User: My target is a helicase associated domain-containing protein from Micrococcaceae, possibly just one domain of it, and my binder is a nanobody.

Target: MKSVSRPSMPGGPVASAERIIAFYQEVGTLPRVTAARDSDEGELYRALKRMRILQRQGRFDPEAASLLDAGCPGWANGRAFGSDRLWQERRDQLVDWAVKNGRLPHPSAGDETERSLASLVAAYRKHALHGRHPERIKELNELIPGWAGTPEWVPQA

Starting nanobody: EVQLVESGGGVVQPGRSLRLSCAASGFPIRWFDLHWVRQAPGKGLEWIGNIDGKGTTNYNPSLKSLVTISRDDSTNTLYLQMNSLRAEDTAIYYCARGRGVNLYGYPGEIAYWGKGTLVTVSS

Where do they meet?

Advisor: The site spans two helical stretches of the target, around Val95 and Leu143, and their adjoining loops. The nanobody reaches it mainly through CDR1 and CDR3. All structures and binding effects here are computed, not measured. Numbering is sequential along each chain, without an antibody scheme. Each mutant is compared with the parent, the best design so far.

User: What do the binder replacements G53S, V101I and N102R do?

Advisor: In CDR2, Gly53 grazes target Val99. In CDR3, Asn102 has no lasting contact, while Val101 rests against target Ala98 and Val99 and shares a backbone hydrogen bond with Leu143. The mutant ranks higher and becomes the parent. Ile101 keeps that bond and meets target Val95, Val99 and Ile144; the other two gain nothing. Fuller hydrophobic packing may outweigh losses elsewhere, including binder Arg97's salt bridge to target Glu142, though no replacement is isolated.

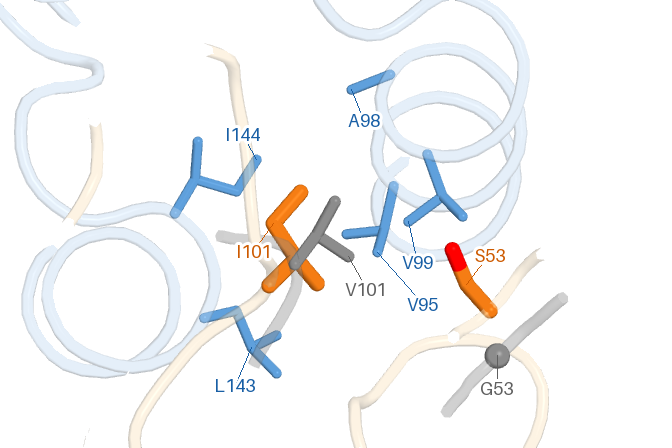
V101I and G53S near target Val95, Val99 and Ile144, with old side chains gray, new ones orange and target residues blue. These views use one predicted model apiece and draw its polar contacts as dashes; a bond that most other predictions lack is treated as absent in the text.

User: What about W31F, N58E and I101V?

Advisor: Trp31 in CDR1 lies against target Asp92, Val95 and Val99 and hydrogen-bonds to Asp96. Asn58 in CDR2 is free of the target, and Ile101 covers the hydrophobic patch around target Val95. The predicted effect is strongly negative, with no reliable pose. Since valine served in the starting design, losing tryptophan's broad ring and hydrogen bond may contribute.

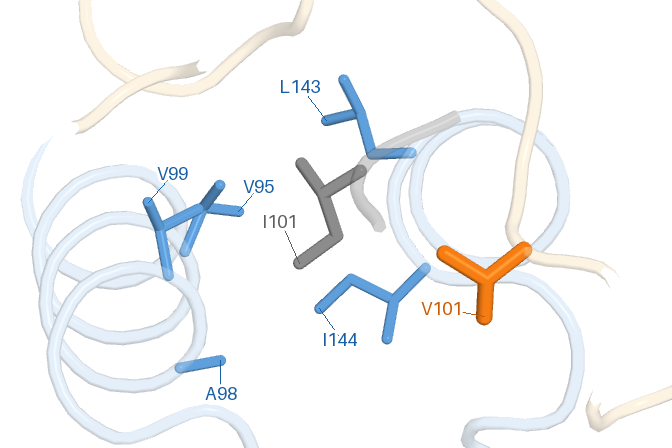
I101V laid onto the parent's pose, beside target Val95, Val99 and Ile144.

User: And G100Y, I101F and Y104F in CDR3?

Advisor: Gly100 skims target Glu142, Leu143 and Pro145, Ile101 occupies the patch, and Tyr104 touches target Trp153. This mutant ranks far lower and cannot be placed confidently. New rings at binder positions 100 and 101 may crowd the interface.

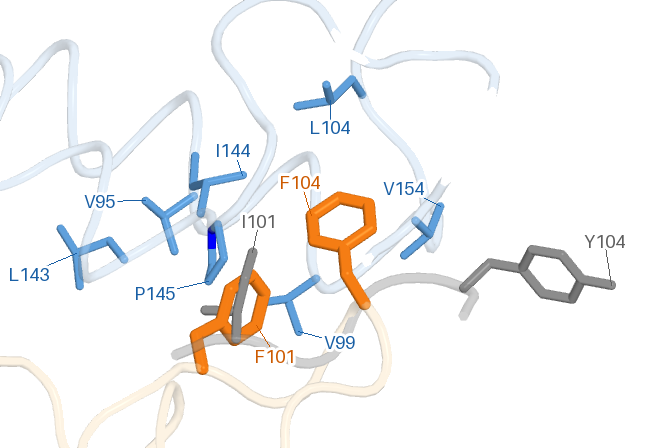
I101F and Y104F with target Val95, Val99, Leu104 and Ile144.

User: What does I29L do alone?

Advisor: Ile29 in CDR1 makes no persistent target contact. The predicted effect is neutral. Leucine makes none either, so the swap probably matters little to the interface. The parent stays.

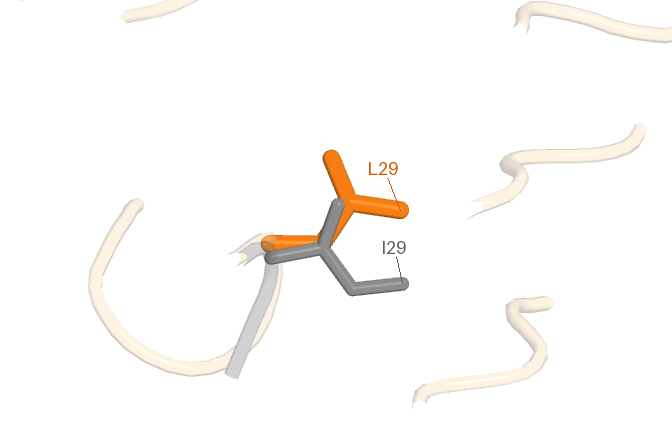
I29L, with no target residue near enough to draw.

User: How about G98E?

Advisor: Gly98 in CDR3 has no regular target partner. The mutant is a better predicted binder and becomes the parent. Glu98 also lacks a partner, but binder Phe32 regains its starting contact with target Leu143. An indirect effect on loop shape is plausible.

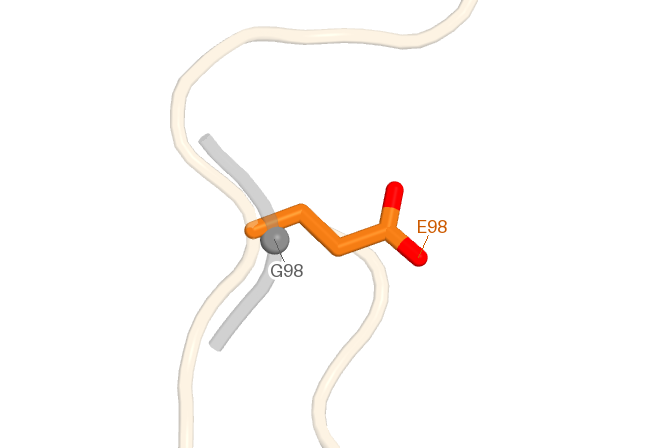
G98E, with no target residue close enough to show.

User: What happens with D33S, K54R and E109P?

Advisor: Asp33 in CDR1 and Glu109 in CDR3 lack stable contacts, while Lys54 in CDR2 brushes target Val99 and Lys100. The mutant ranks about level, so the parent stays. Arg54 hydrogen-bonds to target Lys100's backbone, and Pro109 meets target Trp153. Losses elsewhere, including binder Tyr106's contact with target Pro145, may offset these gains.

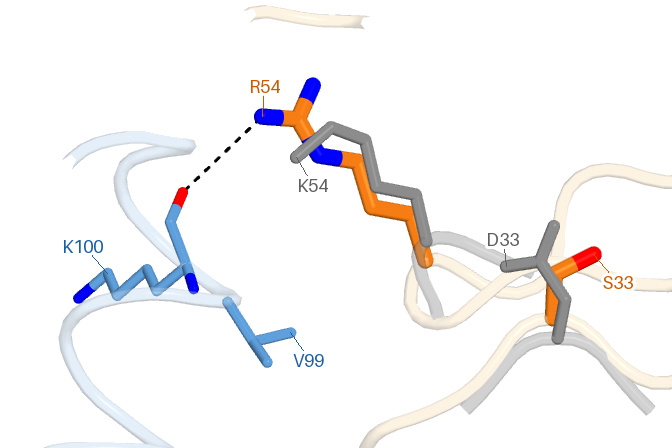
K54R and D33S with target Val99 and Lys100.

User: And I101E, L103F and Y106W?

Advisor: Ile101 fills the patch, its CDR3 neighbor Leu103 nestles against target Ala98, Gly102, Arg103 and Leu104, and binder Tyr106 leans on target Pro145. This is a far poorer predicted binder, without a dependable pose. Burying glutamate's charge among hydrophobic groups is probably costly, and the larger rings may also fit badly.

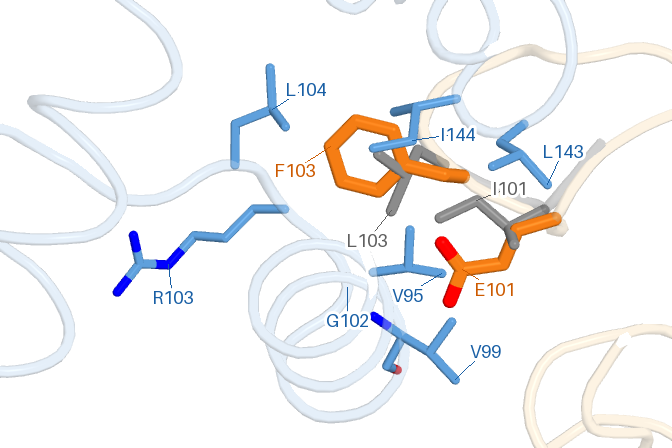
I101E and L103F laid onto the parent's pose, near target Val95, Val99 and Leu104.

User: What about R102Q, Y104N and E109P?

Advisor: Arg102 and Glu109 have no steady partners. Tyr104 now lies against target Arg103 and Val154 and hydrogen-bonds to target Leu104's backbone. The predicted effect is negative. Asn104 and Pro109 hold no contacts, and Gln102 only grazes target Pro145. Ile101 trades target Val95 and Ile144 for packing against Leu143, suggesting that CDR3 sits less favorably.

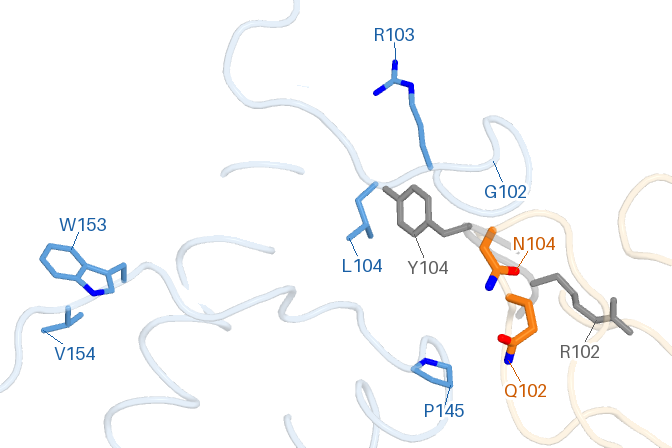
Y104N and R102Q with target Arg103, Leu104, Pro145 and Val154.

User: How does I101M fare?

Advisor: Ile101 contacts target Val95, Val99 and Ile144. With methionine, the design ranks far lower. Met101 keeps the backbone bond but exchanges target Val95 for Ala98, which binder Leu103 no longer touches. Hydrophobicity alone seems insufficient: a compact, branched side chain probably fits better than a long, flexible one.

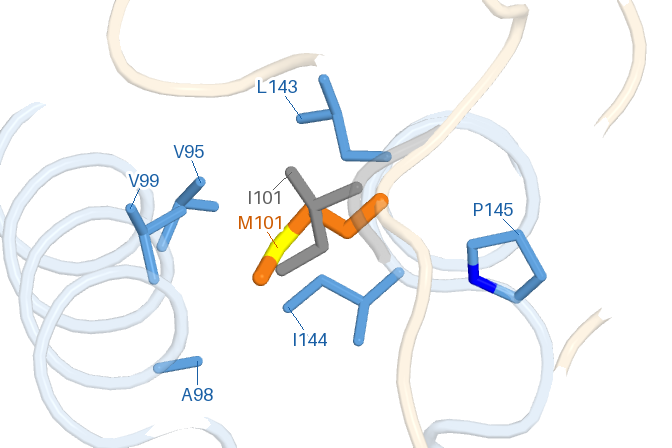
I101M among target Val95, Ala98, Val99 and Ile144.

User: And K54R by itself?

Advisor: Lys54 lightly touches target Val99 and Lys100. The ranking is essentially unchanged, and the parent stays. Arg54 bonds to target Lys100's backbone, while binder Tyr104 switches its hydrogen bond from target Leu104 to Gly102. The gains and losses may cancel.

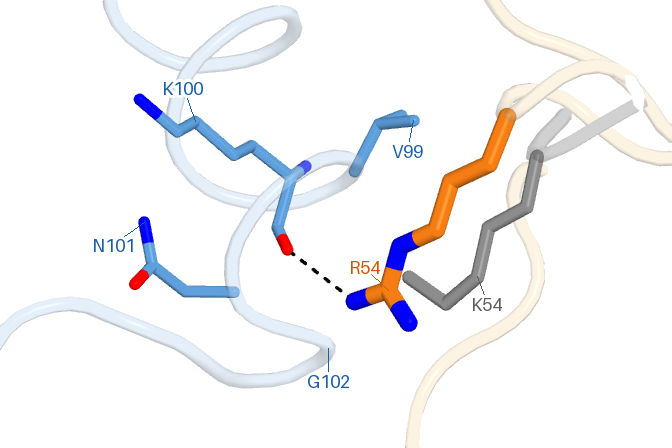
K54R beside target Val99, Lys100, Asn101 and Gly102.

User: What if K54R comes with T56N and Y104N?

Advisor: Lys54 has those light contacts, Thr56 in CDR2 has none, and Tyr104 engages target Arg103, Leu104 and Val154. The predicted effect is neutral, and nothing carries forward. Asn56 stays free, while Arg54 and Asn104 bond to the target backbone at Lys100 and Gly146, respectively. These bonds may compensate for the missing ring.

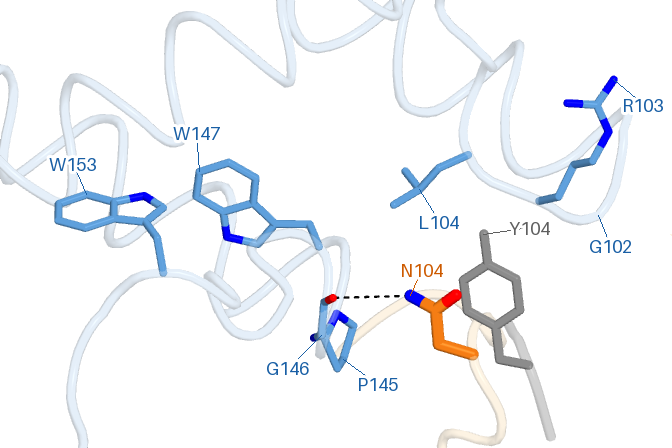
Y104N with target Arg103, Leu104 and Gly146.

User: And K54R and T56N with Y106R?

Advisor: Lys54 skims target Val99 and Lys100, Thr56 is unengaged, and Tyr106 rests on target Pro145. The predicted effect is positive, making this the parent. Arg54 bonds to target Lys100, Asn56 remains free, and Arg106 just brushes target Pro145. Binder Tyr104 adds a backbone bond to target Gly102 while keeping its bond to Leu104. Holding both may help, though no single replacement can take the credit.

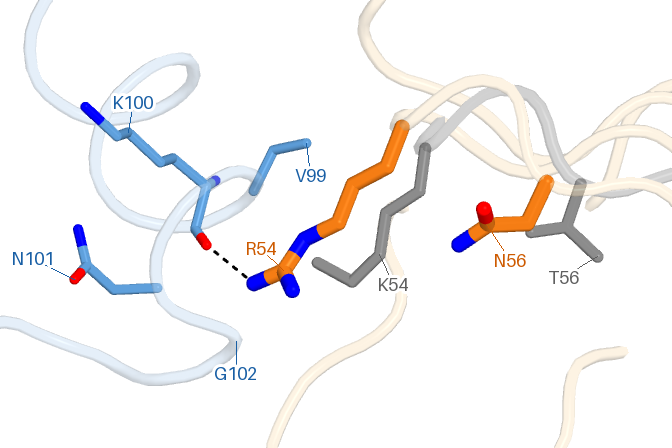
K54R and T56N near target Val99, Lys100 and Gly102.

User: What do I101Y, Y104F and R106K do?

Advisor: Ile101 sits in the patch, Tyr104 holds those bonds, and Arg106 grazes target Pro145. The mutant is a much poorer predicted binder, and its placement is uncertain. Tyrosine may be too bulky for the patch, although the other replacements could contribute.

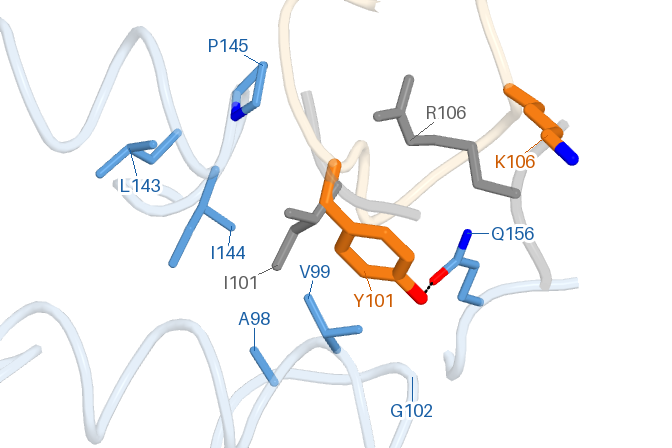
I101Y and R106K with target Val99, Ile144 and Pro145.

User: What about L103S?

Advisor: Binder Leu103 fits against target Ala98, Gly102, Arg103 and Leu104. The predicted effect is strongly negative. Serine retains only target Gly102, binder Tyr104 loses both hydrogen bonds, and Ile101 loses target Val95. Leucine's nonpolar bulk probably braces the neighboring residues as well as supplying its own packing.

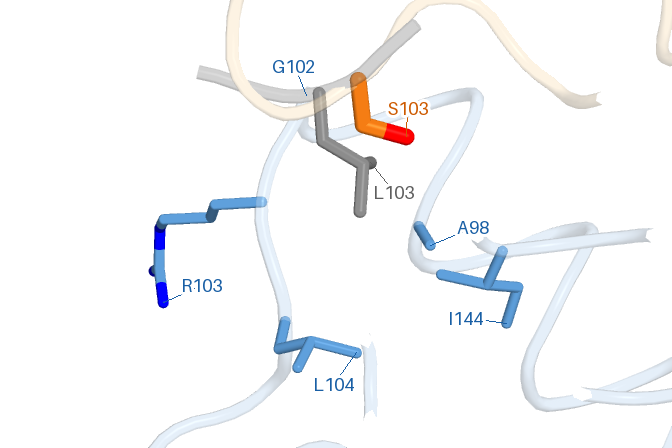
L103S beside target Ala98, Gly102, Arg103 and Leu104.

User: How about W31F, I101V and Y104P?

Advisor: Trp31 contacts target Asp92, Val95, Asp96 and Leu143. Ile101 covers the patch, and Tyr104 bonds to the target loop. This mutant ranks much lower, with no trustworthy pose. Shrinking two hydrophobic anchors may loosen the fit, and proline lacks a backbone NH to donate a hydrogen bond.

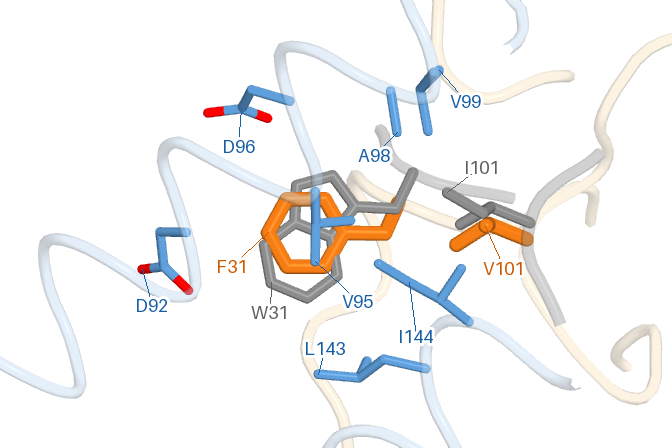
I101V and W31F with target Asp92, Val95, Asp96 and Val99.

User: And R54Y, Y104P and R106G?

Advisor: Arg54 bonds to target Lys100 and Tyr104 to target Gly102 and Leu104, while Arg106 skims target Pro145. The result is a poorer predicted binder. Tyr54 bonds to target Val99's backbone, Pro104 merely rests against target Gly102, and Gly106 is unengaged. Binder Leu103 loses target Arg103 and Leu104. A looser hold on that loop probably outweighs binder Tyr112's new hydrogen bond to target Glu142.

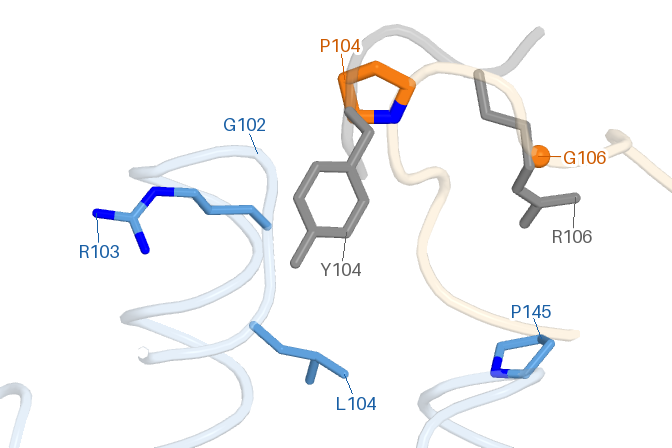
Y104P and R106G near target Gly102, Arg103, Leu104 and Pro145.

User: What happens with W31D, I101Y and Y104E?

Advisor: Trp31 and Ile101 cover the target helices, and Tyr104 holds the adjoining loop. The predicted effect is sharply negative, and no convincing pose emerges. Aspartate may be repelled by target Asp92 and Asp96, while Tyr101 may crowd the patch, but the causes cannot be separated.

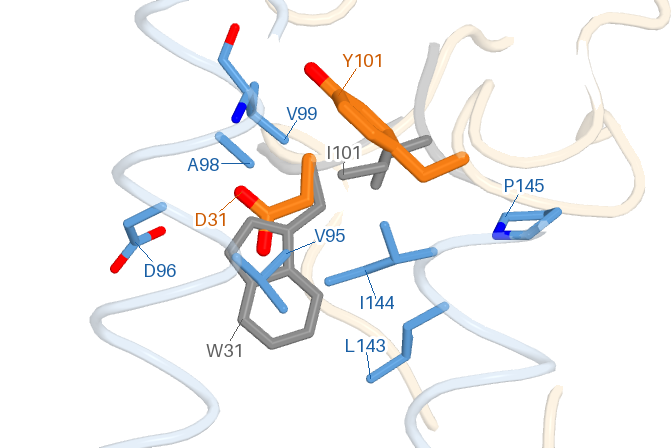
I101Y and W31D laid onto the parent's pose, near target Val95, Asp96 and Val99.

User: What about I29L, D33S and L34M?

Advisor: None of these CDR1 residues touches the target consistently. The mutant ranks higher and becomes the parent. The new residues make no lasting contacts either, but binder Trp31 gains target Val99, perhaps through a shift in CDR1. I29L alone is neutral, and the other two are never isolated, so the gain belongs to the combination.

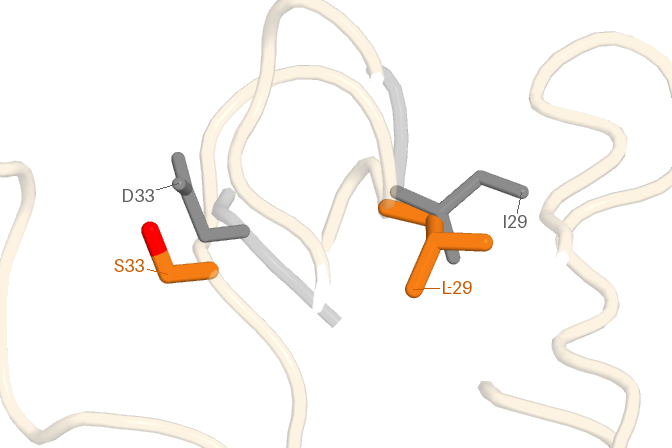
I29L and D33S, with no target residue within drawing range.

User: Which design is best overall?

Advisor: This last parent, a far better predicted binder than the start, with a confidently modelled interface. It carries I29L, D33S, L34M, G53S, K54R, T56N, G98E, V101I, N102R and Y106R.

Final nanobody: EVQLVESGGGVVQPGRSLRLSCAASGFPLRWFSMHWVRQAPGKGLEWIGNIDSRGNTNYNPSLKSLVTISRDDSTNTLYLQMNSLRAEDTAIYYCARERGIRLYGRPGEIAYWGKGTLVTVSS

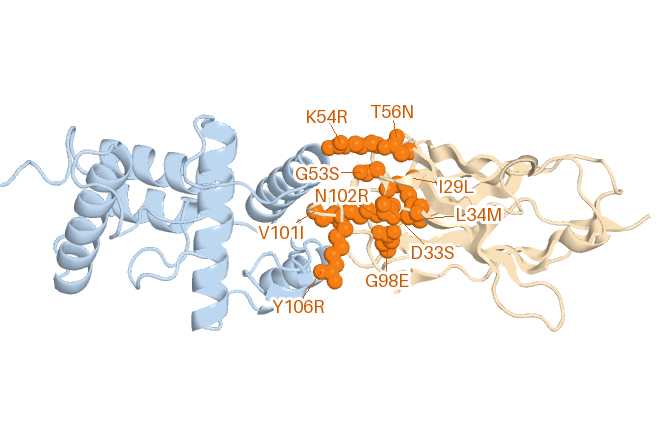
The whole final complex, with the target pale blue, the binder pale orange and side chains that differ from the start as orange spheres.

User: What does this target want from a binder?

Advisor: The predictions most clearly favor branched hydrophobic side chains in CDR3: Ile101 on the target's Val95, Val99 and Ile144 patch, with a backbone bond to Leu143, and Leu103 against the target loop from Gly102 to Leu104. They also support Trp31, whose ring covers hydrophobic surface and donates a hydrogen bond to target Asp96, although it is never replaced alone. Binder Arg30, never varied, forms a salt bridge with that same aspartate.

Around this core, binder Arg54, Tyr104 and Tyr112 supply hydrogen bonds, though Arg54 alone brings no gain and asparagine is tolerated at binder position 104 in one combination. Residues without target contacts are also worth varying, since they may help position the loops.

The predictions disfavor methionine at binder position 101 and serine at 103. Less directly, the combined replacements argue against aromatic or acidic residues at 101, smaller or acidic ones at 31, and proline at 104.